Mutating a minibinder against adenine phosphoribosyltransferase

A loop tyrosine, flanked by a glutamate and a glycine, is the landmark of this site on adenine phosphoribosyltransferase, a purine salvage enzyme, here from Actinomycetes. The site also offers two lysines and several patches of nonpolar side chains.

Target sequence: MRLEDALTLVREVPDFPEPGVLFRDLSPLLADADAFRAVTDAFAAEIPDGVSTVVALEARGFLFGAALAAVHGFGLVTVRKPGKLPVVADSVTYSLEYGTATFELPEGVVEPGANVVIIDDVLATGGTIEAAAGLVDRAGAKVAAVAVVVEIAALGGRERLAGHNLRSLLVV

Starting minibinder, 79 residues: HLSSYDFKNWSKAEKEERKEELRIAMLKVSEEMIEIHDDLQDIPDTDSELYKYLESMYEKRKERLKELQEEYDEVDASQ

Structure prediction before any mutation:
């Protein structure tokens, strides 16, 4: 299946969870074996030589990160929201307009000097990915690329991530 | 009534620029609401301090989205 045909399966659901919110539902893409494989292979084609590890962000980044890692031969590291990892090496708290958010890195699974790729489903403002990149840097590893299924261009995440090698499969 | 006078003399270009600013602001708030909504579904104890904190964050954004939508509709209606 062509990548551009696979990306037409991203379903836009208006008014979820509230009126005025547009939710991008990846379920039809994930459920189509050819589309899911096409997206997985497209991510692999964007990864620089020497990457050993996929760092996937909770929650839907796990689906794409796991597929990439299993099919194309990478280790997988899961960056999670607070309280979900049993053994935490490090955490980062970053500011939102009306509060804070925290991500946690699991203990003992990121090798110093490793090259990693960060995978997520949607790039919005880039705050989550920037925070995850910070955790990788503090672990002594290098973020060789960042890849997402959907980039929401108007939200400026690409500019926030200007120091990184960002790849977006679909820009909206 | 002051707000209705404010829109009277805006150019078409100024109204479109404000509508685009409001659209972007609504997108930012909406993406945050999606994330908080997902987090709330994962917390079984709705009386916990964490649940109450996230619920408060969610409700502030819901009110902000409503305010942004109302301003958007006012500018749009003036065209």
């Amino acid at each position: 299946m062509r990548l551009e045909d696979a990306l037409t399966l991203v379903r836009e659901v208006p008014d979820f969870p509230e009126p005025g919110v547009l939710f991008r539902d990846l379920s039809p893409l994930l459920a189509d074996a050819d589309a899911f494989r096409a997206v997985t292979d497209a991510f692999a084609a964007e990864i620089p030589d020497g990457v050993s590890t996929v760092v996937a962000l909770e929650a839907r980044g796990f689906l794409f990160g796991a597929a990439l890692a299993a099919v194309h031969g990478f280790g997988l590291v899961t960056v999670r929201k607070p309280g979900k990892l049993p053994v935490v090496a490090d955490s980062v708290t970053y500011s939102l307009e009306y509060g804070t958010a925290t991500f946690e890195l699991p203990e003992g699974v990121v090798e110093p000097g490793a090259n990693v790729v960060i995978i997520d489903d949607v790039l919005a403002t880039g705050g989550t990915i920037e925070a995850a990149a910070g955790l990788v840097d503090r672990a002594g590893a290098k973020v060789a690329a960042v890849a997402v299924v959907v980039e929401i261009a108007a939200l400026g995440g690409r500019e926030r991530l200007a120091g990184h090698n960002l790849r977006s499969l679909l820009v909206v | 009534h002051l707000s209705s006078y404010d829109f009277k003399n805006w150019s078409k270009a100024e109204k479109e620029e404000r509508k685009e600013e409001l659209r972007i602001a609504m997108l930012k708030v909406s993406e945050e609401m999606i994330e908080i909504h997902d987090d709330l579904q994962d917390i079984p104890d709705t009386d916990s301090e964490l649940y109450k904190y996230l619920e408060s964050m969610y409700e502030k954004r819901k009110e902000r989205l409503k305010e942004l939508q109302e301003e958007y509709d006012e500018v749009d209606a003036s065209q």

Every structure and outcome here is a computed prediction, and none is a laboratory measurement.

At the start, the binder's first helix makes most of the contacts, while its second helix meets target E18 and that tyrosine, target Y98. Each variant is made from the best design so far and compared with it. Residues belong to the binder unless marked as the target's.

Variant 1. Modelling I24→W, L27→S and S30→V suggests much poorer binding to the target. In the starting first helix, I24 grazes target A154 and L155, L27 rests on target L155, and S30 lies against target V21. The variant cannot be placed reliably, so its contacts are unknown. Tryptophan may be too bulky, or serine too small and polar to replace leucine, but the three effects cannot be separated.

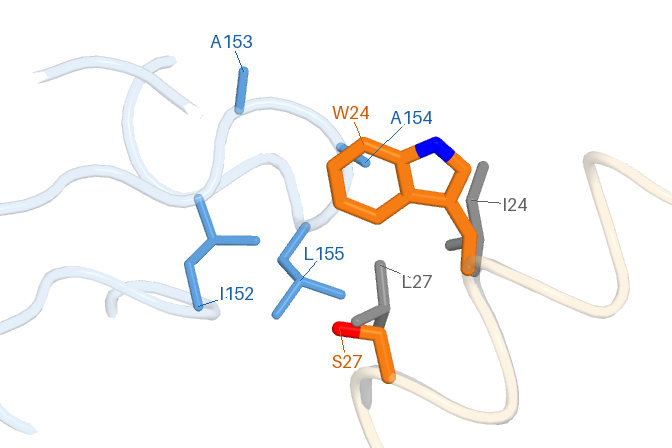
I24→W and L27→S, laid onto the earlier design's pose near target I152, A154 and L155, with old side chains gray, new ones orange and target residues blue. Throughout, dashed lines are the polar contacts of just the one model drawn; the description keeps to bonds found in a majority of the models.

Variant 2. For the I34→E, K62→F and R64→E variant, predicted affinity declines sharply. Beforehand, I34 sits against target V21 and F23, while on the second helix K62 forms a salt bridge with target E18 and R64 brushes target Y98. No dependable binding arrangement emerges afterward. Putting a charge on a nonpolar patch and removing a salt bridge are both plausible costs.

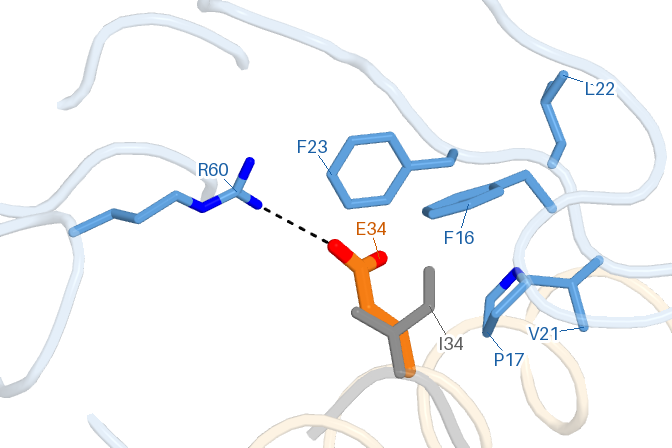
I34→E beside target F16, V21 and F23.

Variant 3. With L27→F, E35→N and R61→Q, binding is predicted to suffer badly. F27 only skims target L155, where leucine fits snugly, and N35 gives up the glutamate's light contact with target K81 and T128. On the second helix, Q61 leans on target Y98 as arginine does. The thinner contacts point toward the first helix, although no mutation is isolated here.

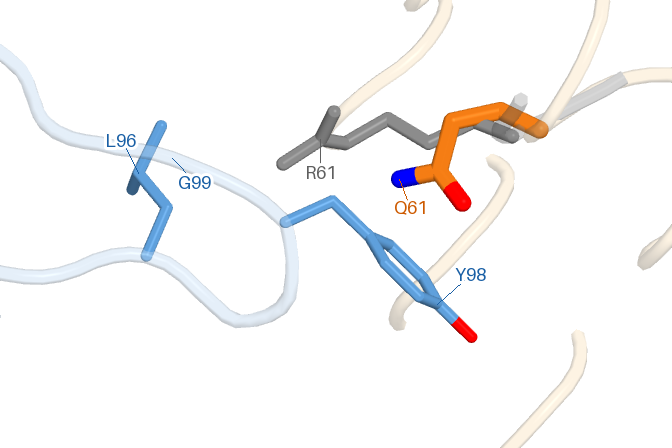
R61→Q near target L96, Y98 and G99.

Variant 4. Combining E31→L, E32→D and I34→T gives a large loss of predicted affinity. L31 keeps the contact with target I152 but trades target A124 for L155. D32 brushes target E97, as E32 does, and also target Y98. T34 holds target F23 but lets go of target V21, and the salt bridge from D38 to target K81 disappears. Threonine may cover the nonpolar patch less well than isoleucine, though the other mutations could share the blame.

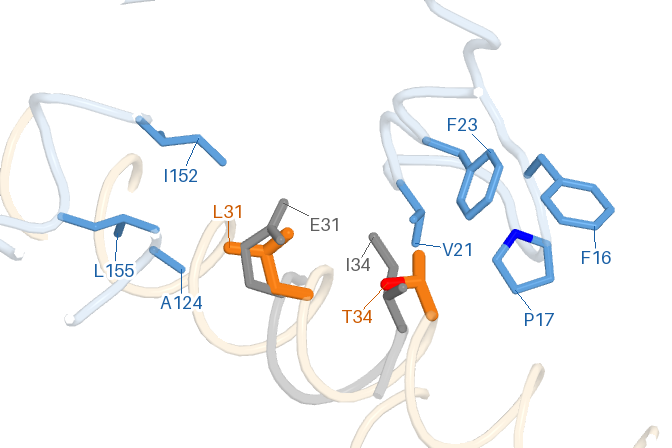
E31→L and I34→T with target V21, F23, A124, I152 and L155.

Variant 5. The E32→K, I34→Y and E35→H variant's engagement with the target is expected to fade markedly. The two original glutamates make only glancing contacts, E32 with target E97 and E35 with target K81 and T128. The variant has no trustworthy placement. Tyrosine may be too large for the isoleucine's spot on target V21 and F23, and losing an acid near target K81 may add to the cost.

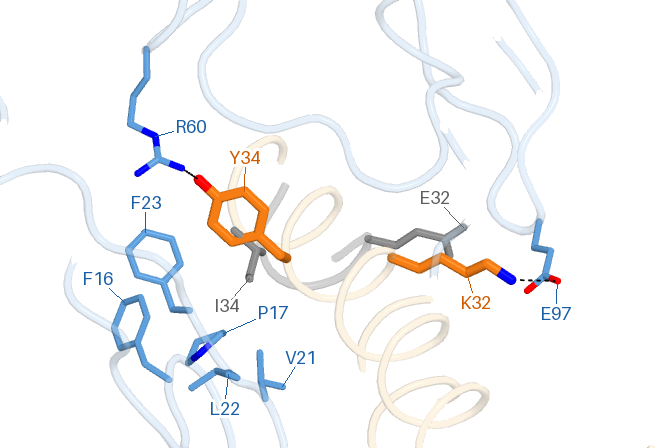
I34→Y and E32→K with target V21, F23 and E97.

Variant 6. Modelling I34→H alone suggests far weaker binding. Histidine still lies against target V21 and F23 and adds hydrogen bonds to the backbone of target F16 and L22. Elsewhere, R64 gains a hydrogen bond to target Y98, while D38 loses its salt bridge to target K81. New hydrogen bonds do not necessarily repay the cost of taking a polar ring out of water. A preference for a compact, nonpolar side chain here would also fit the results with glutamate, threonine and tyrosine.

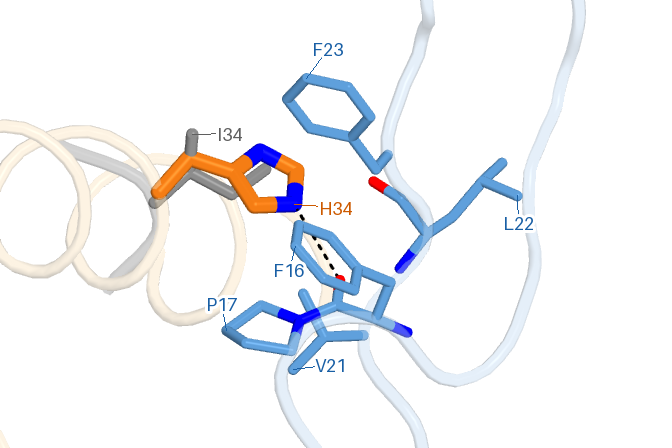
I34→H among target F16, P17, V21, L22 and F23.

Variant 7. For the K28→R, D38→E and D39→R variant, computed affinity declines. Along the first helix, the close contact of K28 with target T125 gives way to light touches on target E97, T125 and L155. E38 pairs with target R60 in place of target K81, and R39 loses the aspartate's salt bridge to that same lysine. E31 gains contact with target L155, but losing both bridges to the lysine may matter more.

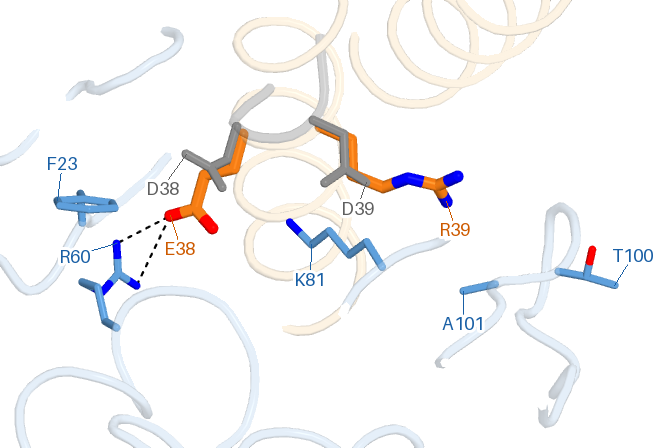
D39→R and D38→E near target R60, K81, T100 and A101.

Variant 8. With L2→P, K28→A and S30→G, predicted binding improves. Position 2 lies in a loop and has no lasting target contact before or after. A28 leaves target T125 and just reaches target L155, G30 loosens the contact with target V21, and M33 no longer rests on that valine. These lighter contacts do not explain the gain, and no single mutation can be credited. All three are carried forward in the new best design so far.

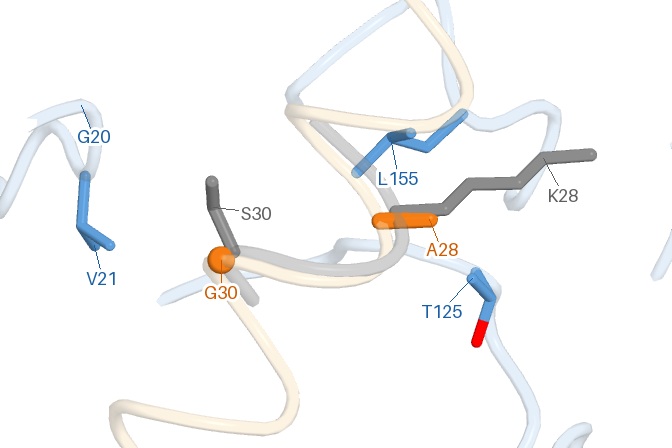
K28→A and S30→G with target G20, V21, T125 and L155.

Variant 9. A28→E gives roughly equal predicted affinity. Where alanine only grazes target L155, glutamate reaches target T125, as the original lysine does. Meanwhile, R61 loses a hydrogen bond to the backbone of target Y98. The two changes may offset each other, or the added contact may be worth little. A28 stays.

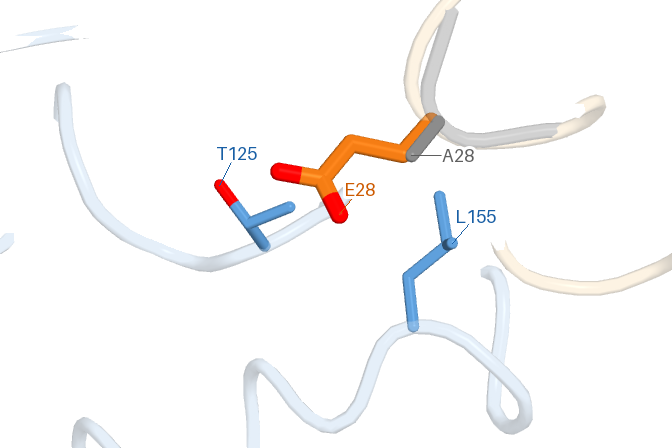
A28→E beside target T125 and L155.

Variant 10. The I24→L variant's engagement with the target is expected to weaken. Both side chains sit against A154 in a target helix, so the contacts offer no explanation. Isoleucine and leucine are the same size but branch at different carbons, which suggests that shape matters at this position.

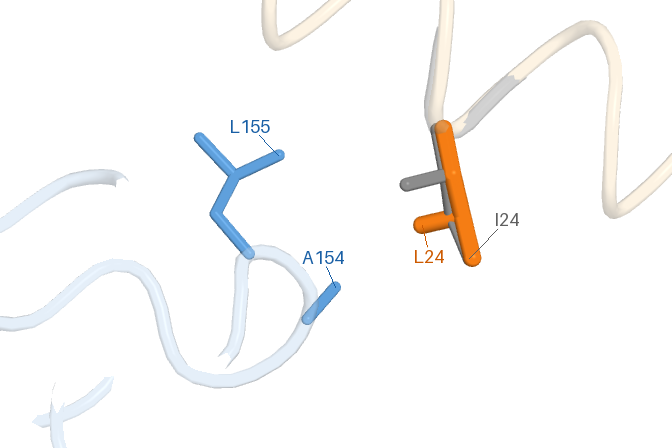
I24→L next to target A154 and L155.

Variant 11. Modelling L27→F by itself suggests much poorer binding. Phenylalanine rests on target L155 as leucine does, and the variant even adds contact between E32 and target L96 and a salt bridge between R64 and target E97. The contacts alone do not account for the drop, but a large, flat ring may fit poorly here. The same mutation could therefore have contributed to the loss in variant 3.

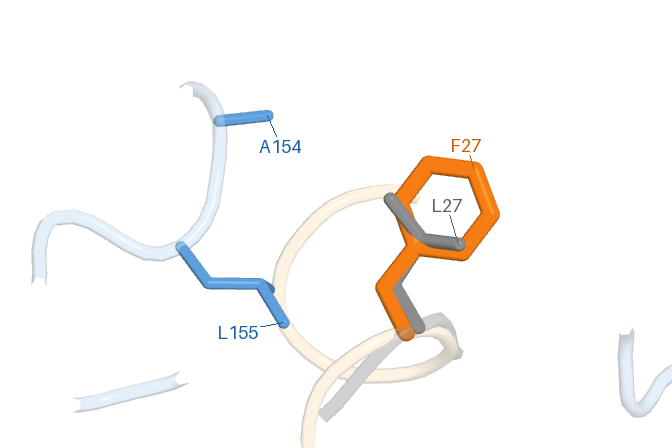
L27→F next to target A154 and L155.

Variant 12. For the E55→K variant, predicted affinity holds about steady. This second-helix position makes no persistent contact with the target as either glutamate or lysine, which probably explains why even a charge reversal matters so little. The mutation is not kept.

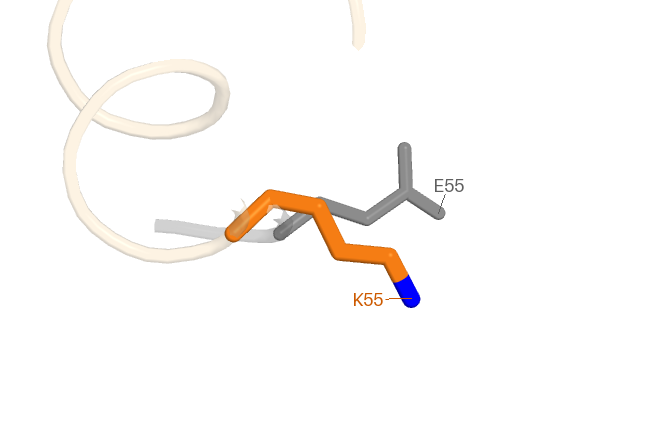
E55→K, with no target residue close enough to be drawn.

Variant 13. With M57→F, modelled binding is essentially unaffected. On the second helix, methionine only brushes target Y98, whereas phenylalanine settles against it. However, neighboring Y58 loses its contact with target P17. One ring contact seems to be traded for another, and M57 stays.

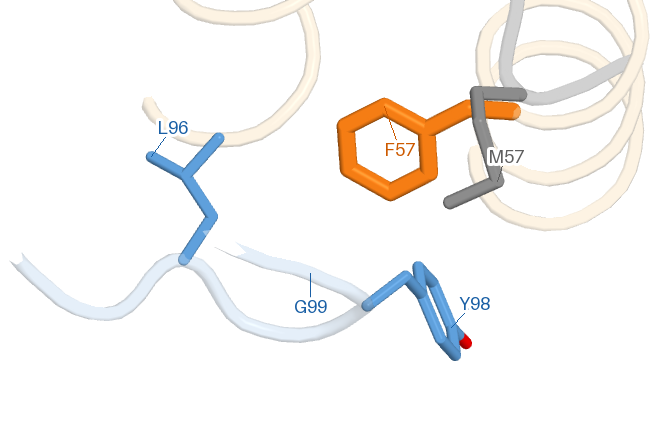
M57→F near target L96, Y98 and G99.

Variant 14. R61→D gives a gain in predicted affinity. Arginine lies against target Y98 and hydrogen bonds to its backbone, while the shorter aspartate only skims target E97 and Y98. The new contacts appear on the first helix: E32 meets target L96 and sheds a close like-charge approach to target E97, and E35 both rests on and hydrogen bonds to target Y94. Removing the long arginine may let this target loop settle against the first helix. Variant 3 also replaces the arginine, but its glutamine stays on target Y98 and comes with other mutations. D61 is carried forward.

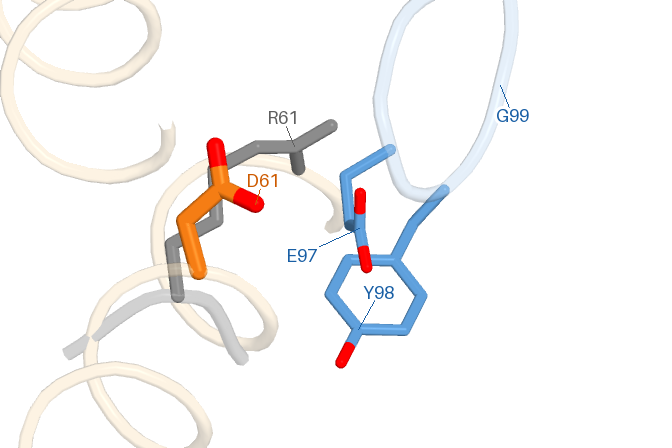
R61→D beside target E97, Y98 and G99.

Variant 15. The E35→Q, H37→Q and D38→N variant's hold on the target is expected to loosen. E35 has a salt bridge to target K81 and a hydrogen bond to target Y94, and neutral glutamine keeps neither. Q37 retains target P17 but loses the histidine's contact with target F16, and N38 loses a faint touch on target A59. I36 also slips off target L96. The missing charge at position 35 is a plausible cause, though it is not tested alone.

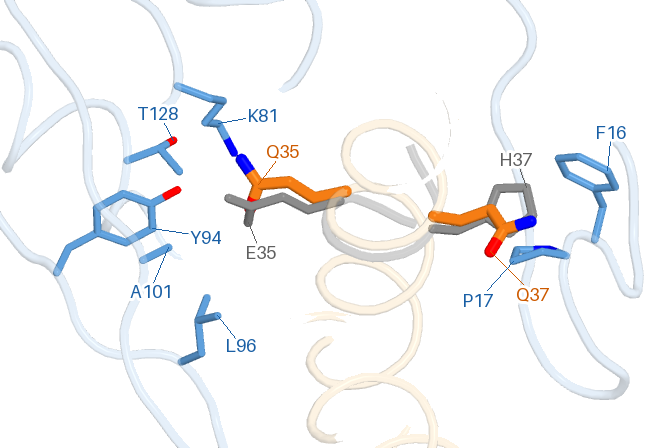
E35→Q and H37→Q with target F16, P17, K81 and Y94.

Variant 16. Modelling I24→K, E32→K and E35→P suggests far weaker binding. K24 loses the isoleucine's contact with target A154. K32 forms a salt bridge with target E97 and lies on target Y98, but gives up target L96 and a hydrogen bond to the backbone of target E97. P35 loses the bonds to target K81 and Y94, and proline tends to disrupt helices. L65 gains contact with target G20, while I36 leaves target L96 and M57 leaves target Y98 and G99. Several losses probably add up.

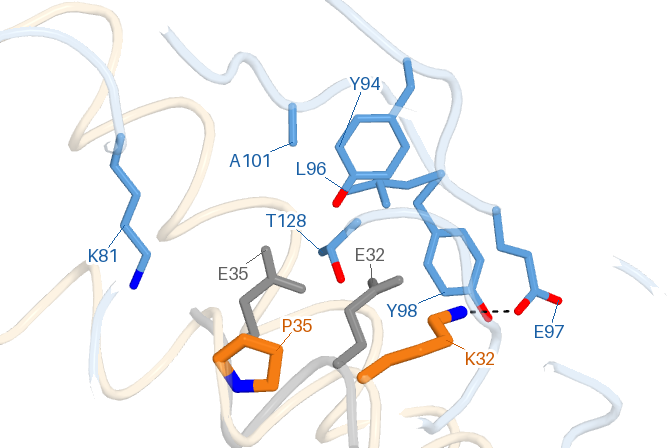
E32→K and E35→P with target K81, Y94, L96, E97 and Y98.

Variant 17. For the I36→L variant, computed affinity stays about level. Leucine touches target L96 more lightly than isoleucine does, and D39 no longer presses against target K81. This first-helix position appears to tolerate a small change in nonpolar shape. I36 is retained.

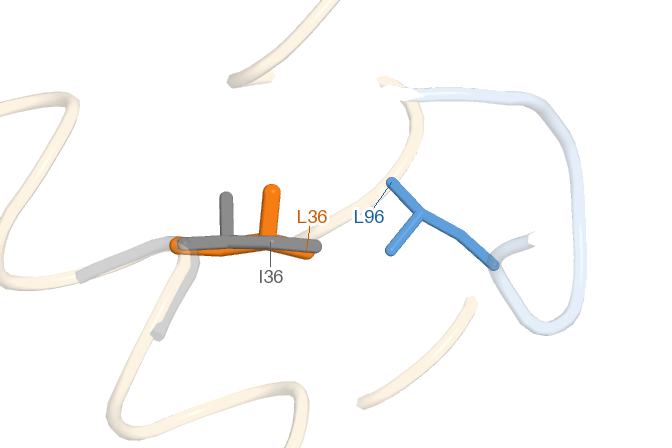
I36→L beside target L96.

The best design overall is variant 14, which carries L2→P, K28→A, S30→G and R61→D. It is predicted to bind better than the starting design, and its interface is modelled with confidence.

Final sequence: HPSSYDFKNWSKAEKEERKEELRIAMLAVGEEMIEIHDDLQDIPDTDSELYKYLESMYEKDKERLKELQEEYDEVDASQ

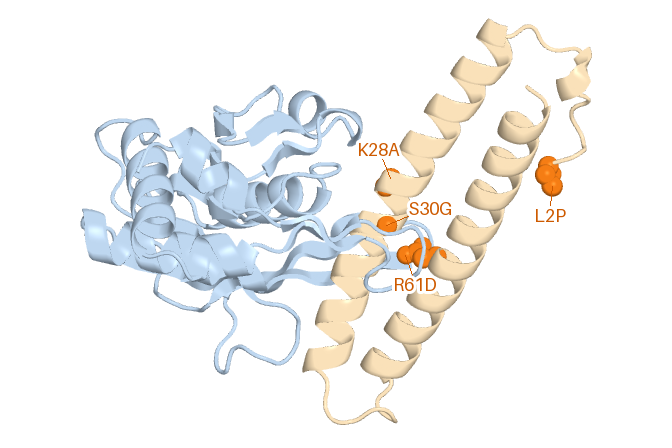
The whole final complex, with the target pale blue, the binder pale orange and the side chains that differ from the start as orange spheres.

The predictions favor a first helix with aliphatic side chains of particular shapes: I24 on target A154, L27 on target L155, and I34 on target V21 and F23. Single mutations support each of these choices. Acids appear to suit the same helix, with E35 bonding to target K81 and Y94, D39 pairing with target K81, E31 lying on target A124 and I152, and E32 meeting target L96 and the backbone of target E97. The evidence for these, and for H37 on target F16 and P17, comes from contacts and combined mutations. D42 pairs with target K84 but sits near the like charge of target E58, and is untested.

On the second helix, the favored design places Y58 and K62 against target E18, and M57, K60 and R64 against target Y98, with a short aspartate preferred to arginine at position 61. Positions 28, 36, 55 and 57 tolerate the single substitutions tried. The predictions argue against polar or bulky residues at 34, phenylalanine at 27 and even leucine at 24, and, less directly, against removing the acids that face target K81 or placing proline in the middle of the first helix.